# A minibinder at the PDZ groove of human Lin-7 homolog B

The target is the PDZ domain of human protein lin-7 homolog B. Its site is a groove between a strand and a helix, where PDZ domains typically hold a partner's C-terminal tail, together with the adjoining face of the sheet.

Target sequence: VVELPKTDEGLGFNIMGGKEQNSPIYISRVIPGGVADRHGGLKRGDQLLSVNGVSVEGEQHEKAVELLKAAQGSVKLVVRYTP

Starting binder, 91 residues: SNMFRAIVAFLRQQLPVLSGRRRRIVRRFLERVNPEVGLQFIDFVALYANGKPDERPEVRRLLRRVARKVGLSLDEIKVLADISAKGFSRV

A model of the two together, with the target as the first chain:
């Protein structure tokens, strides 16, 4: 579990993939100097499994974006690295 | 890697709805890409989607590297990035 503060600068990473892309949702980039980078624990290639206890496995890309952007205060992410 | 397979699958999904030059660019890329170059391309797409790619030297260097490795022009890699960016989001 990675817990990140939600700030005006966002969470500081990109995602790719989703149900409509026939793909799991992956962390495609951790933005250097951003929140996720400074906090640690997220790496490029991690699969995003859940956001604040809500599963994004098998979900659309836009649903994951919605959950990440709607989070307030902090966000708890569950990820899994699959090389 | 799984991310390499994901970007390849995404680009293949675009072929039926693309035509002309864009379809040819995607097809040429898919014929030549390997896992190392594919991951470098994913890095480029993420940086490209974050804006102002021509103003950042590290982004330009990555663009040139990917373009050289697959034998496409710089503009053609940017076309691929535009197509691929629909599947990327910054949060």
């Amino acid at each position: 579990v990675v817990e990140l503060p939600k700030t005006d600068e966002g969470l500081g990473f990109n995602i790719m993939g989703g149900k409509e892309q026939n793909s799991p949702i992956y962390i495609s980039r951790v933005i250097p100097g951003g929140v996720a980078d400074r906090h640690g624990g997220l790496k490029r290639g991690d699969q995003l499994l859940s956001v604040n206890g809500v599963s994004v496995e098998g979900e659309q890309h836009e649903k994951a974006v919605e959950l990440l952007k709607a989070a307030q205060g902090s966000v708890k992410l569950v990820v899994r690295y699959t090389p | 890697s799984n991310m390499f397979r994901a970007i390849v699958a995404f680009l293949r999904q675009q072929l039926p709805v693309l035509s002309g030059r864009r379809r040819r660019i995607v097809r040429r890329f898919l014929e030549r890409v390997n896992p190392e170059v594919g991951l470098q391309f994913i890095d480029f797409v993420a940086l490209y989607a974050n804006g102002k790619p021509d103003e950042r030297p590290e982004v330009r260097r990555l663009l040139r590297r990917v373009a050289r490795k697959v034998g496409l022009s710089l503009d053609e890699i940017k076309v691929l990035a535009d197509i691929s960016a629909k599947g990327f989001s910054r949060v």

The binder lays its tail in the groove, pairing its backbone with the target's from Gly87 to Val91. The terminal valine rests against target Phe13 and Leu68, while the binder's first and third helices cover the surface around target Met16, Tyr26, Arg29 and Arg44. All structures and effects on binding described here are computed with a model rather than measured. Each trial mutates the current lead, which at first is the starting design.

## The third helix and the groove wall

Trial 1, Ile42Val, leaves predicted binding essentially unchanged and is not kept. In the binder's third helix, Ile42 leans on target Met16, whereas the shorter valine only grazes Met16 and Ser28. Binder Gln13 and Gly87 meanwhile gain hydrogen bonds to target Glu20 and Gln21, respectively, which may offset the looser packing.

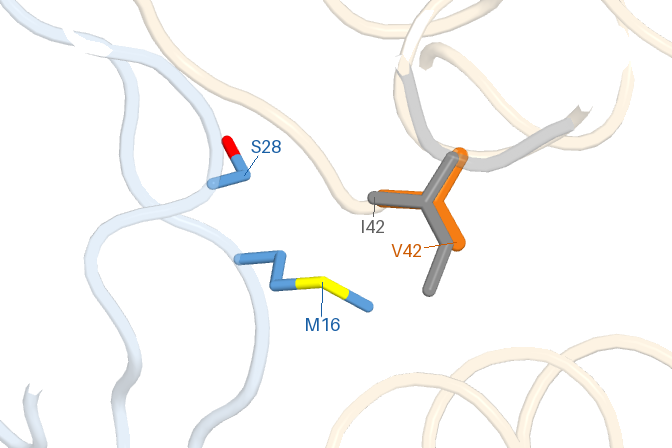
Ile42Val beside target Met16 and Ser28, with the old side chain in gray, the new one in orange and target residues in blue. In every panel, a dashed line is a polar contact in that particular model; a bond that most other predictions lack is treated as absent in the text.

Trial 2, Ile7Leu/Ala46Lys, is predicted to bind far worse. Binder Ile7, in the first helix, brushes target Met16, and Ala46, in the third, sits against target Asn14 and Arg29. The mutant cannot be placed reliably, so its contacts are unknown. A long, positive lysine beside Arg29 could cause crowding and repulsion, though the leucine may also contribute. The starting design stays.

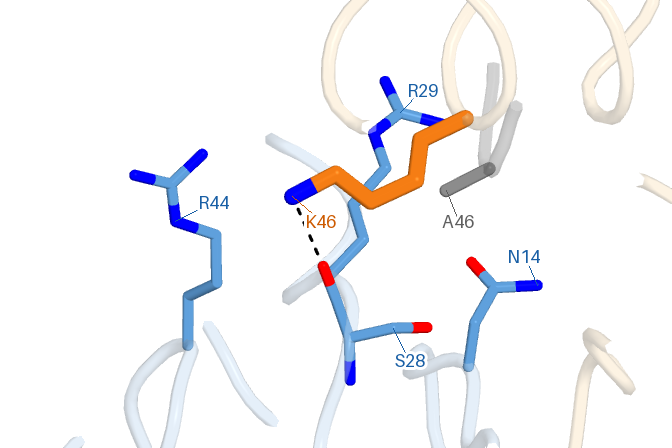
Ala46Lys with target Asn14, Ser28, Arg29 and Arg44.

With Ser89Thr in trial 3, predicted binding is about the same, and serine is retained. This tail residue pairs its backbone with target Ile15 and hydrogen-bonds to His61 in the groove wall. Threonine preserves both interactions and also reaches target Val65, so there seems to be room for its extra methyl group but little reward.

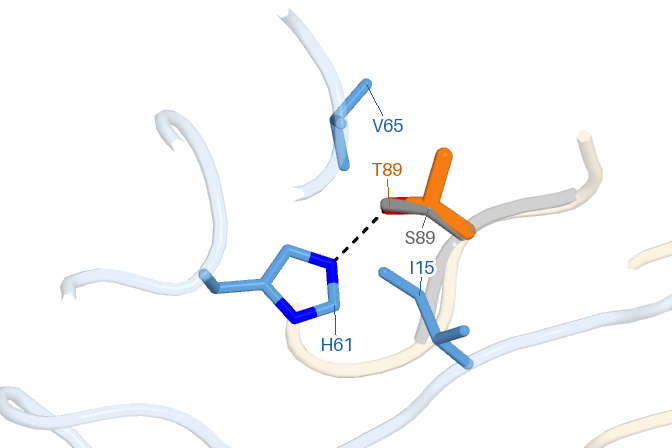
Ser89Thr with target Ile15, His61 and Val65.

## The periphery and the sheet face

Trial 4, Asp54Glu, gives a better predicted binder and becomes the current lead. Neither acid makes a lasting target contact from this position in the binder's fourth helix. Elsewhere, binder Asn50 loses its hydrogen bond to target Asn14, and binder Phe88 loses its packing against target Ser28. These contacts do not explain the gain.

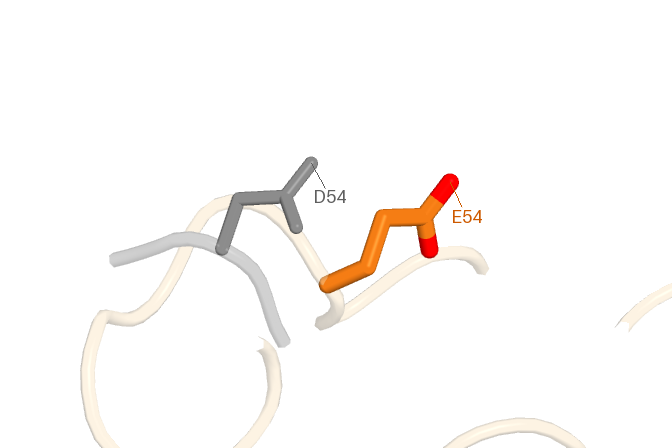
Asp54Glu, with no target residue near enough to be drawn.

In trial 5, Ala6Val/Leu47Glu is computed to be unfavorable and is dropped. Valine in the first helix presses against target Met16, Ser23 and Tyr26, which alanine only skims, and Glu47 adds a salt bridge to the leucine's contact with target Arg29. However, binder Gly87 loses its backbone hydrogen bond to target Gly17. Local gains on the helices may come at the expense of how the tail sits.

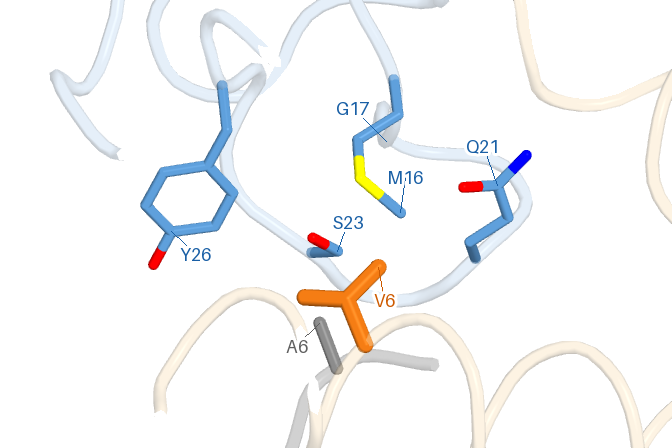
Ala6Val among target Met16, Gly17, Gln21, Ser23 and Tyr26.

## The tail and the first helix

Predicted binding is reduced by Gln13Arg/Gly87Ala in trial 6, so the current lead stands. Binder position 13 makes only glancing contact near target Asn22 with either side chain. Gly87, in the loop entering the tail, forms backbone hydrogen bonds with target Gly17 and His61, and alanine replaces these with faint contacts. Glycine's small size or flexibility may help the tail settle here.

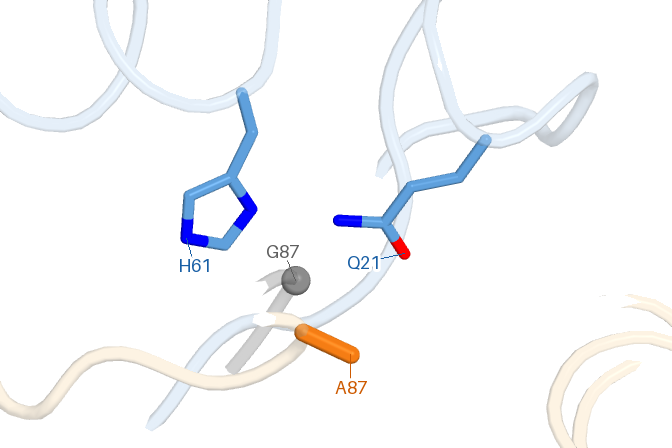
Gly87Ala near target Gln21 and His61.

Trial 7, Ala6Tyr/Ser89Leu, is a much poorer predicted binder and is discarded. No dependable arrangement of the complex emerges. Leucine lacks the hydroxyl that binder Ser89 can offer target His61, and tyrosine puts a large ring where binder Ala6 lies close to target Met16, Ser23 and Tyr26. Either change could disrupt the fit.

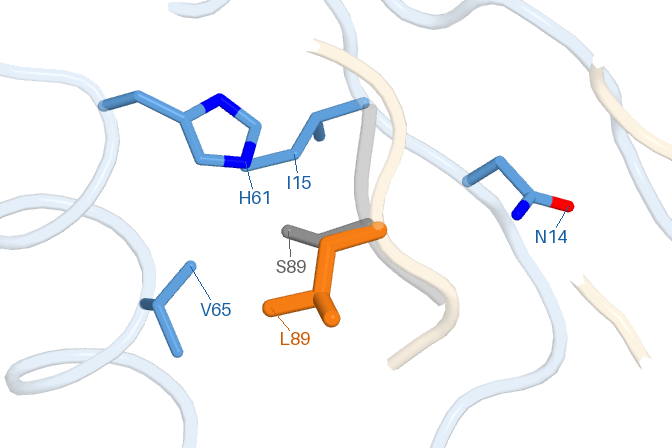
Ser89Leu with target Asn14, Ile15, His61 and Val65.

Met3Trp, alone in trial 8, is computed to be strongly unfavorable, and methionine stays. Binder Met3 lies in a patch formed by target Met16, Tyr26, Ser28, Arg44 and Gly45. Tryptophan touches the same residues, and binder Glu55 even gains a salt bridge to target Arg29, so no lost contact accounts for the drop. Possibly a flexible methionine follows this surface more closely than a rigid indole can.

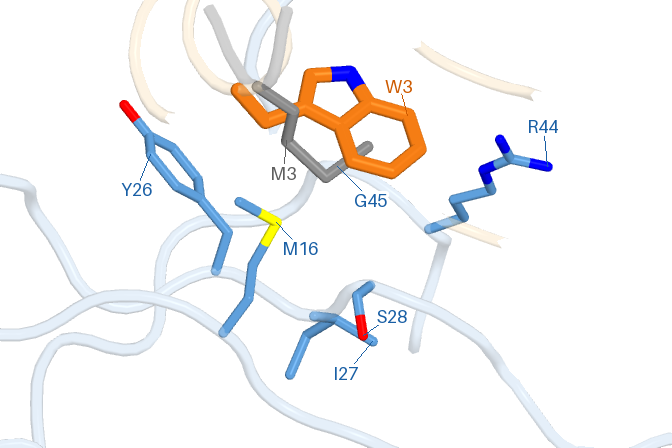
Met3Trp amid target Met16, Tyr26, Ile27, Ser28, Arg44 and Gly45.

## The helices behind the interface

Trial 9, Val70Thr/Ser84Asn, is predicted to bind better, and both mutations join Asp54Glu in the current lead. They lie in the binder's fourth and fifth helices, with no persistent target contact before or after. Binder Leu39 now nestles against target Arg44, which might reflect a small shift of the helices, but the benefit cannot be assigned to either mutation.

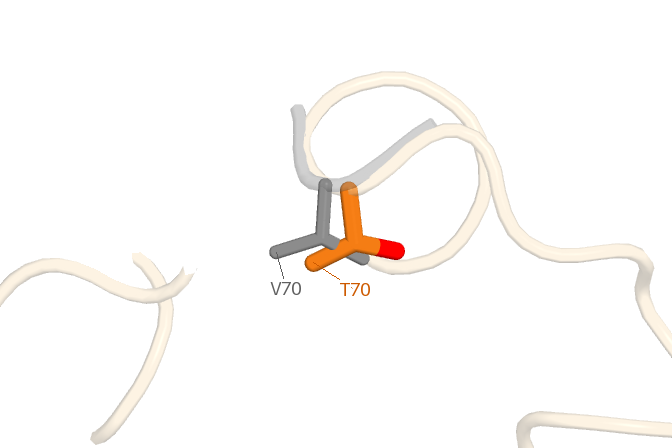
Val70Thr, with no target residue within drawing range.

## The patch around target Tyr26 and Met16

Asn2Gln/Phe88Ile, in trial 10, is predicted to bind worse and is set aside. Binder Asn2 rests on target Tyr26 and hydrogen-bonds to the backbone of Thr82, while the longer glutamine touches both without that bond. In the tail, Ile88 keeps the phenylalanine's contact with target Met16. Binder Gly87 also loses its bond to target His61, and binder Arg90 approaches the like-charged target Arg29, so several costs are plausible.

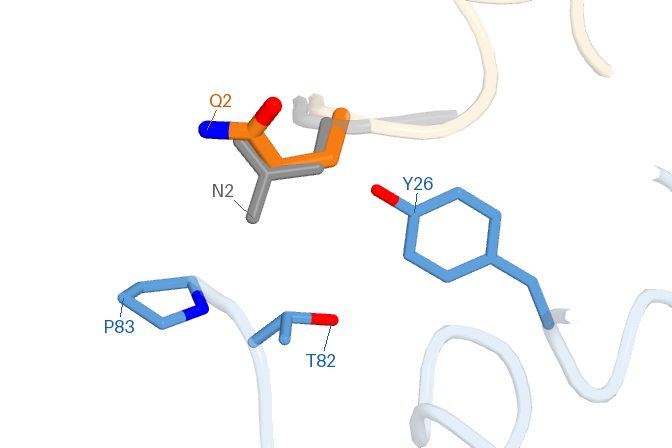
Asn2Gln beside target Tyr26, Thr82 and Pro83.

Trial 11 makes the single mutation Asn2Trp, and predicted binding is sharply reduced. The ring contacts target Tyr26 and Thr82 but, like glutamine, forfeits the hydrogen bond to the Thr82 backbone. Together these trials suggest that a short polar side chain suits this spot, with bulk perhaps adding a further penalty. Asn2 is retained.

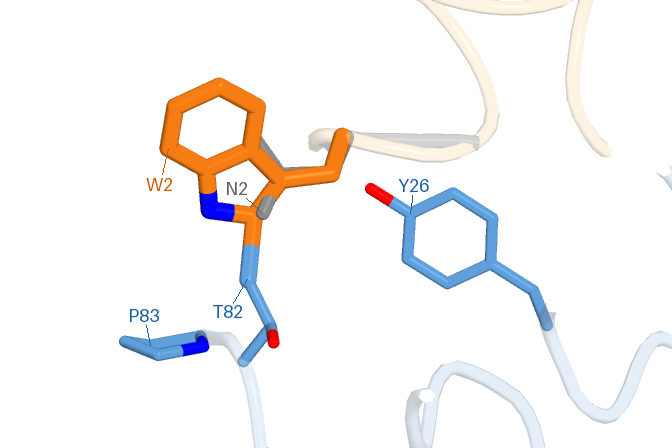
Asn2Trp beside target Tyr26, Thr82 and Pro83.

Trial 12, Ile7Gln/Phe88Tyr, yields a poorer predicted binder and is not carried forward. Binder Ile7 has no regular target contact in the current lead, and glutamine just reaches target Met16. Tyr88 lies against Met16 as phenylalanine does. Both mutations bring polar groups toward a hydrophobic side chain, where burying them may be costly, though the contacts show no clear loss.

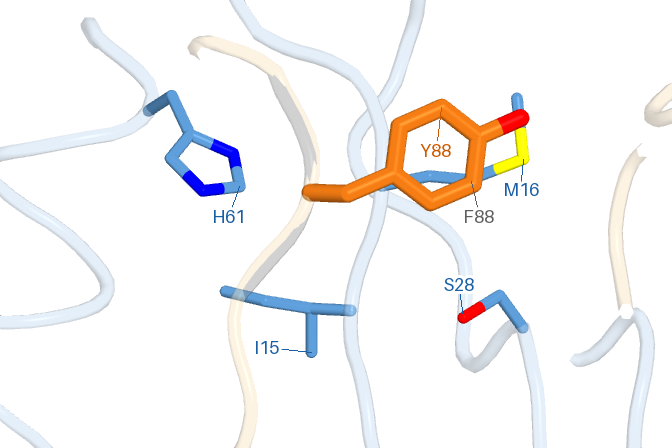
Phe88Tyr with target Ile15, Met16, Ser28 and His61.

In trial 13, Met3Asp/Gly87Leu is predicted to bind far worse and is rejected. The modelled complex is too uncertain to read contacts from. Aspartate puts a short, charged group where binder Met3 covers target Met16 and Tyr26, and leucine adds bulk where the binder's backbone meets target Gly17 and His61. Both are plausible liabilities.

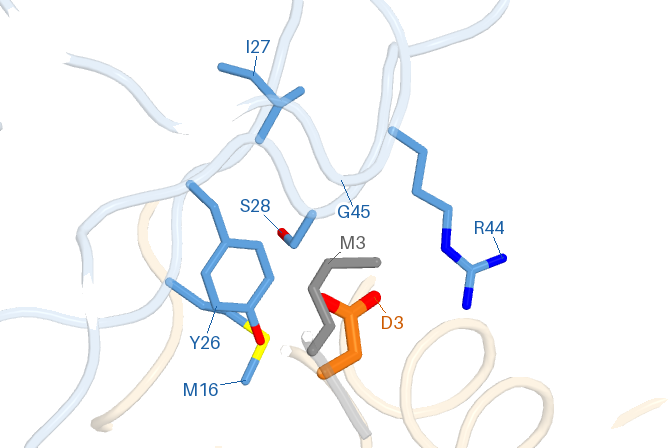
Met3Asp amid target Met16, Tyr26, Ile27, Ser28, Arg44 and Gly45.

## Around target Arg29 and Arg44

Predicted binding is improved by Val59Ala/Leu63Ala in trial 14, and this variant becomes the current lead. Both mutations trim hydrophobic side chains in the fourth helix, and neither position engages the target. Binder Glu55 gains a salt bridge to target Arg29 as binder Leu47 loses contact with it, and binder Ser89 gains a backbone hydrogen bond to target Asn14. Repacking within the binder may allow these changes, although its Arg90 also comes close to the positive Arg29.

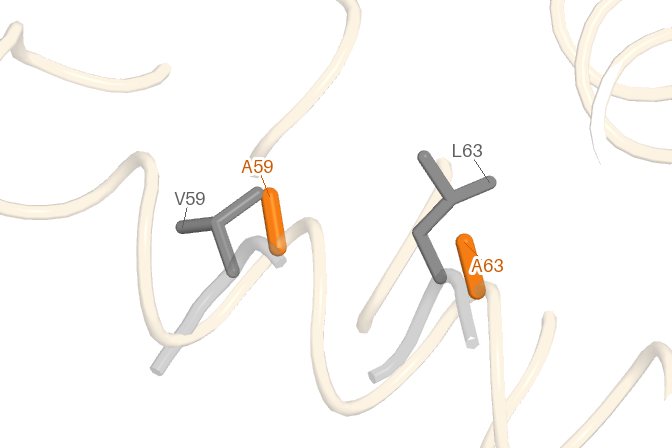
Val59Ala and Leu63Ala, with no target residue close enough to show.

Trial 15, Leu39Asp/Lys86Asn, is computed to be unfavorable, leaving the current lead in place. In the third helix, Asp39 keeps the leucine's packing and backbone hydrogen bond with target Arg44 and adds a salt bridge. Binder loop position 86 only skirts target Gln21, His61 and Glu62 in either form. Binder Ile42, however, loses its packing against target Met16, and a charge pair may not repay that hydrophobic contact.

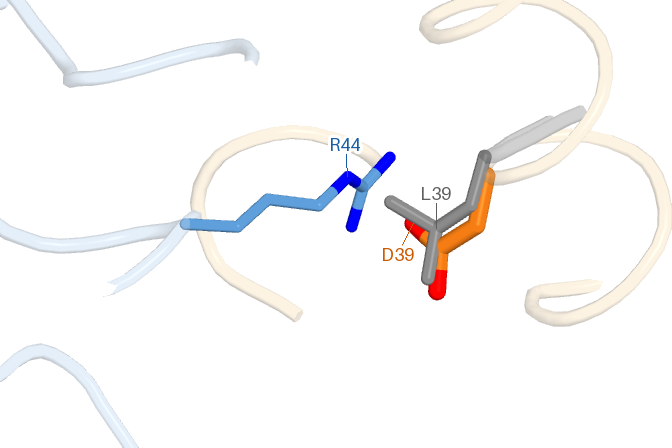
Leu39Asp next to target Arg44.

## The groove and its surroundings

Ile42Trp/Ser89Lys makes trial 16 a far poorer predicted binder, and neither mutation is kept. Lys89 still pairs with the backbone of target Ile15 and now touches Val65, but it loses the His61 hydrogen bond and carries positive charge toward target Lys69. Trp42 spreads over target Met16 and Ser28, while binder Met3 loses contact with Met16. Repulsion in the groove and crowding on the sheet may both contribute.

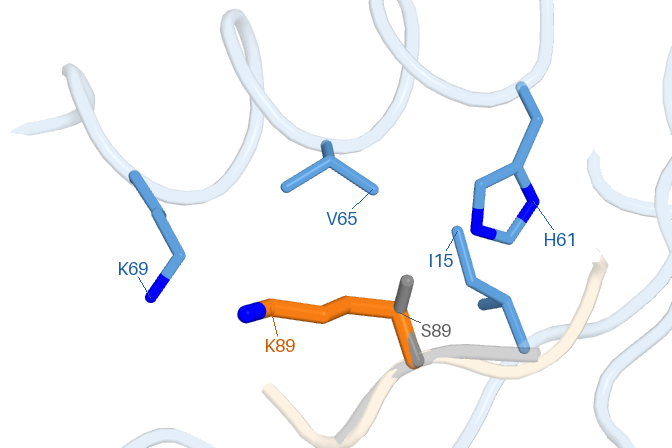
Ser89Lys with target Ile15, His61, Val65 and Lys69.

Trial 17, Glu54Asp, reverses the earlier mutation and leaves predicted binding about level, so Glu54 remains. Neither side chain holds on to the target, although binder Leu47 and Glu58 gain packing and a salt bridge, respectively, with target Arg29. The advantage of glutamate in trial 4 therefore seems to depend on the rest of the sequence.

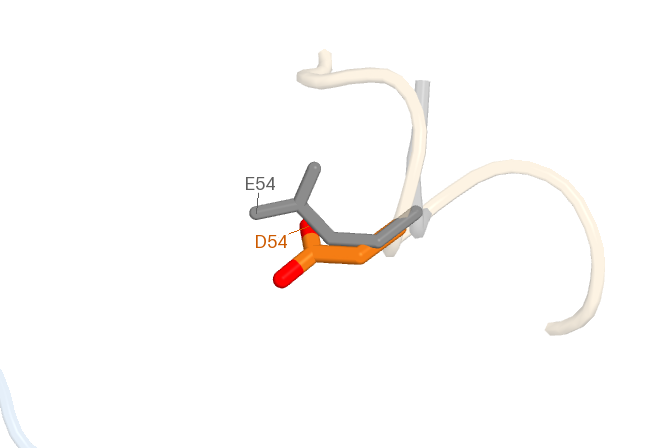
Glu54Asp, with no target residue near enough to appear.

Trial 18, Leu39Phe/Gly87Tyr, is predicted to bind worse and is not adopted. Phe39 stays against target Arg44 but loses the backbone hydrogen bond to it. Tyr87 preserves the backbone bonds to target Gly17 and His61 and adds contact with Glu20, Gln21 and His61, while binder Ser89 loses its packing against His61. Glycine is thus not essential for those bonds, and the cost may lie at Arg44, around His61, or both.

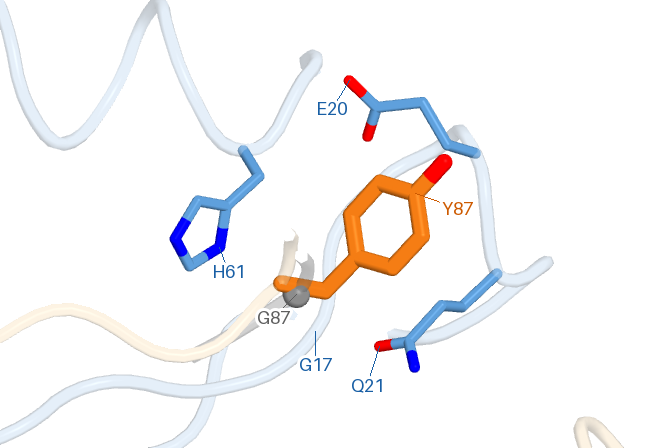
Gly87Tyr with target Gly17, Glu20, Gln21 and His61.

## The whole interface

The best design overall is the one from trial 14, carrying Asp54Glu/Val59Ala/Leu63Ala/Val70Thr/Ser84Asn. It is predicted to bind far better than the start, and its interface is modelled with confidence.

Final sequence: SNMFRAIVAFLRQQLPVLSGRRRRIVRRFLERVNPEVGLQFIDFVALYANGKPEERPEARRLARRVARKTGLSLDEIKVLADINAKGFSRV

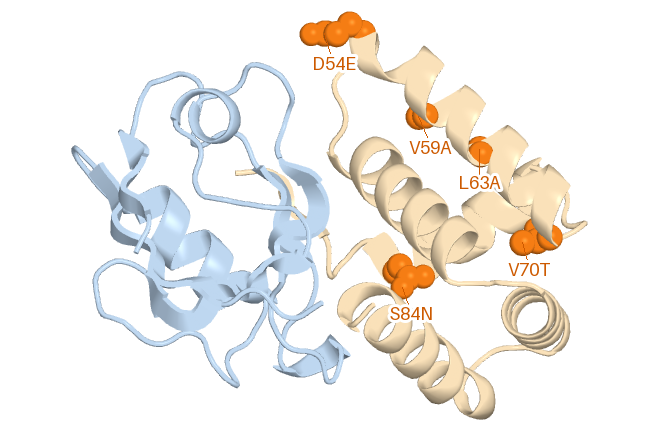
The final complex, with the target in pale blue, the binder in pale orange and the side chains that differ from the start as orange spheres.

In the groove, the predictions favor a tail that pairs with the target's backbone. Its hydrophobic end, Val91, sits against target Phe13 and Leu68, though no alternative is tried there. Binder position 89 suits serine or threonine, which can hydrogen-bond to target His61. Gly87 and Phe88 are the safest choices before it, with the caveat that their replacements all come paired with other mutations.

On the sheet face, the predictions favor a short polar Asn2 by target Thr82, a flexible hydrophobic Met3, and isoleucine or valine at binder position 42 near target Met16. Binder Leu39 and Asp43 hold target Arg44 through a backbone hydrogen bond and a salt bridge, and binder Glu55 pairs with target Arg29.

The changes to avoid are tryptophan at binder position 2 or 3 and, less certainly, added bulk at 6 or 87 and positive charge at 46 or 89. Extra salt bridges alone do not ensure better predicted binding. Every retained mutation lies outside direct contact, so the predictions favor preserving these compact interface residues while adjusting the helices that support them.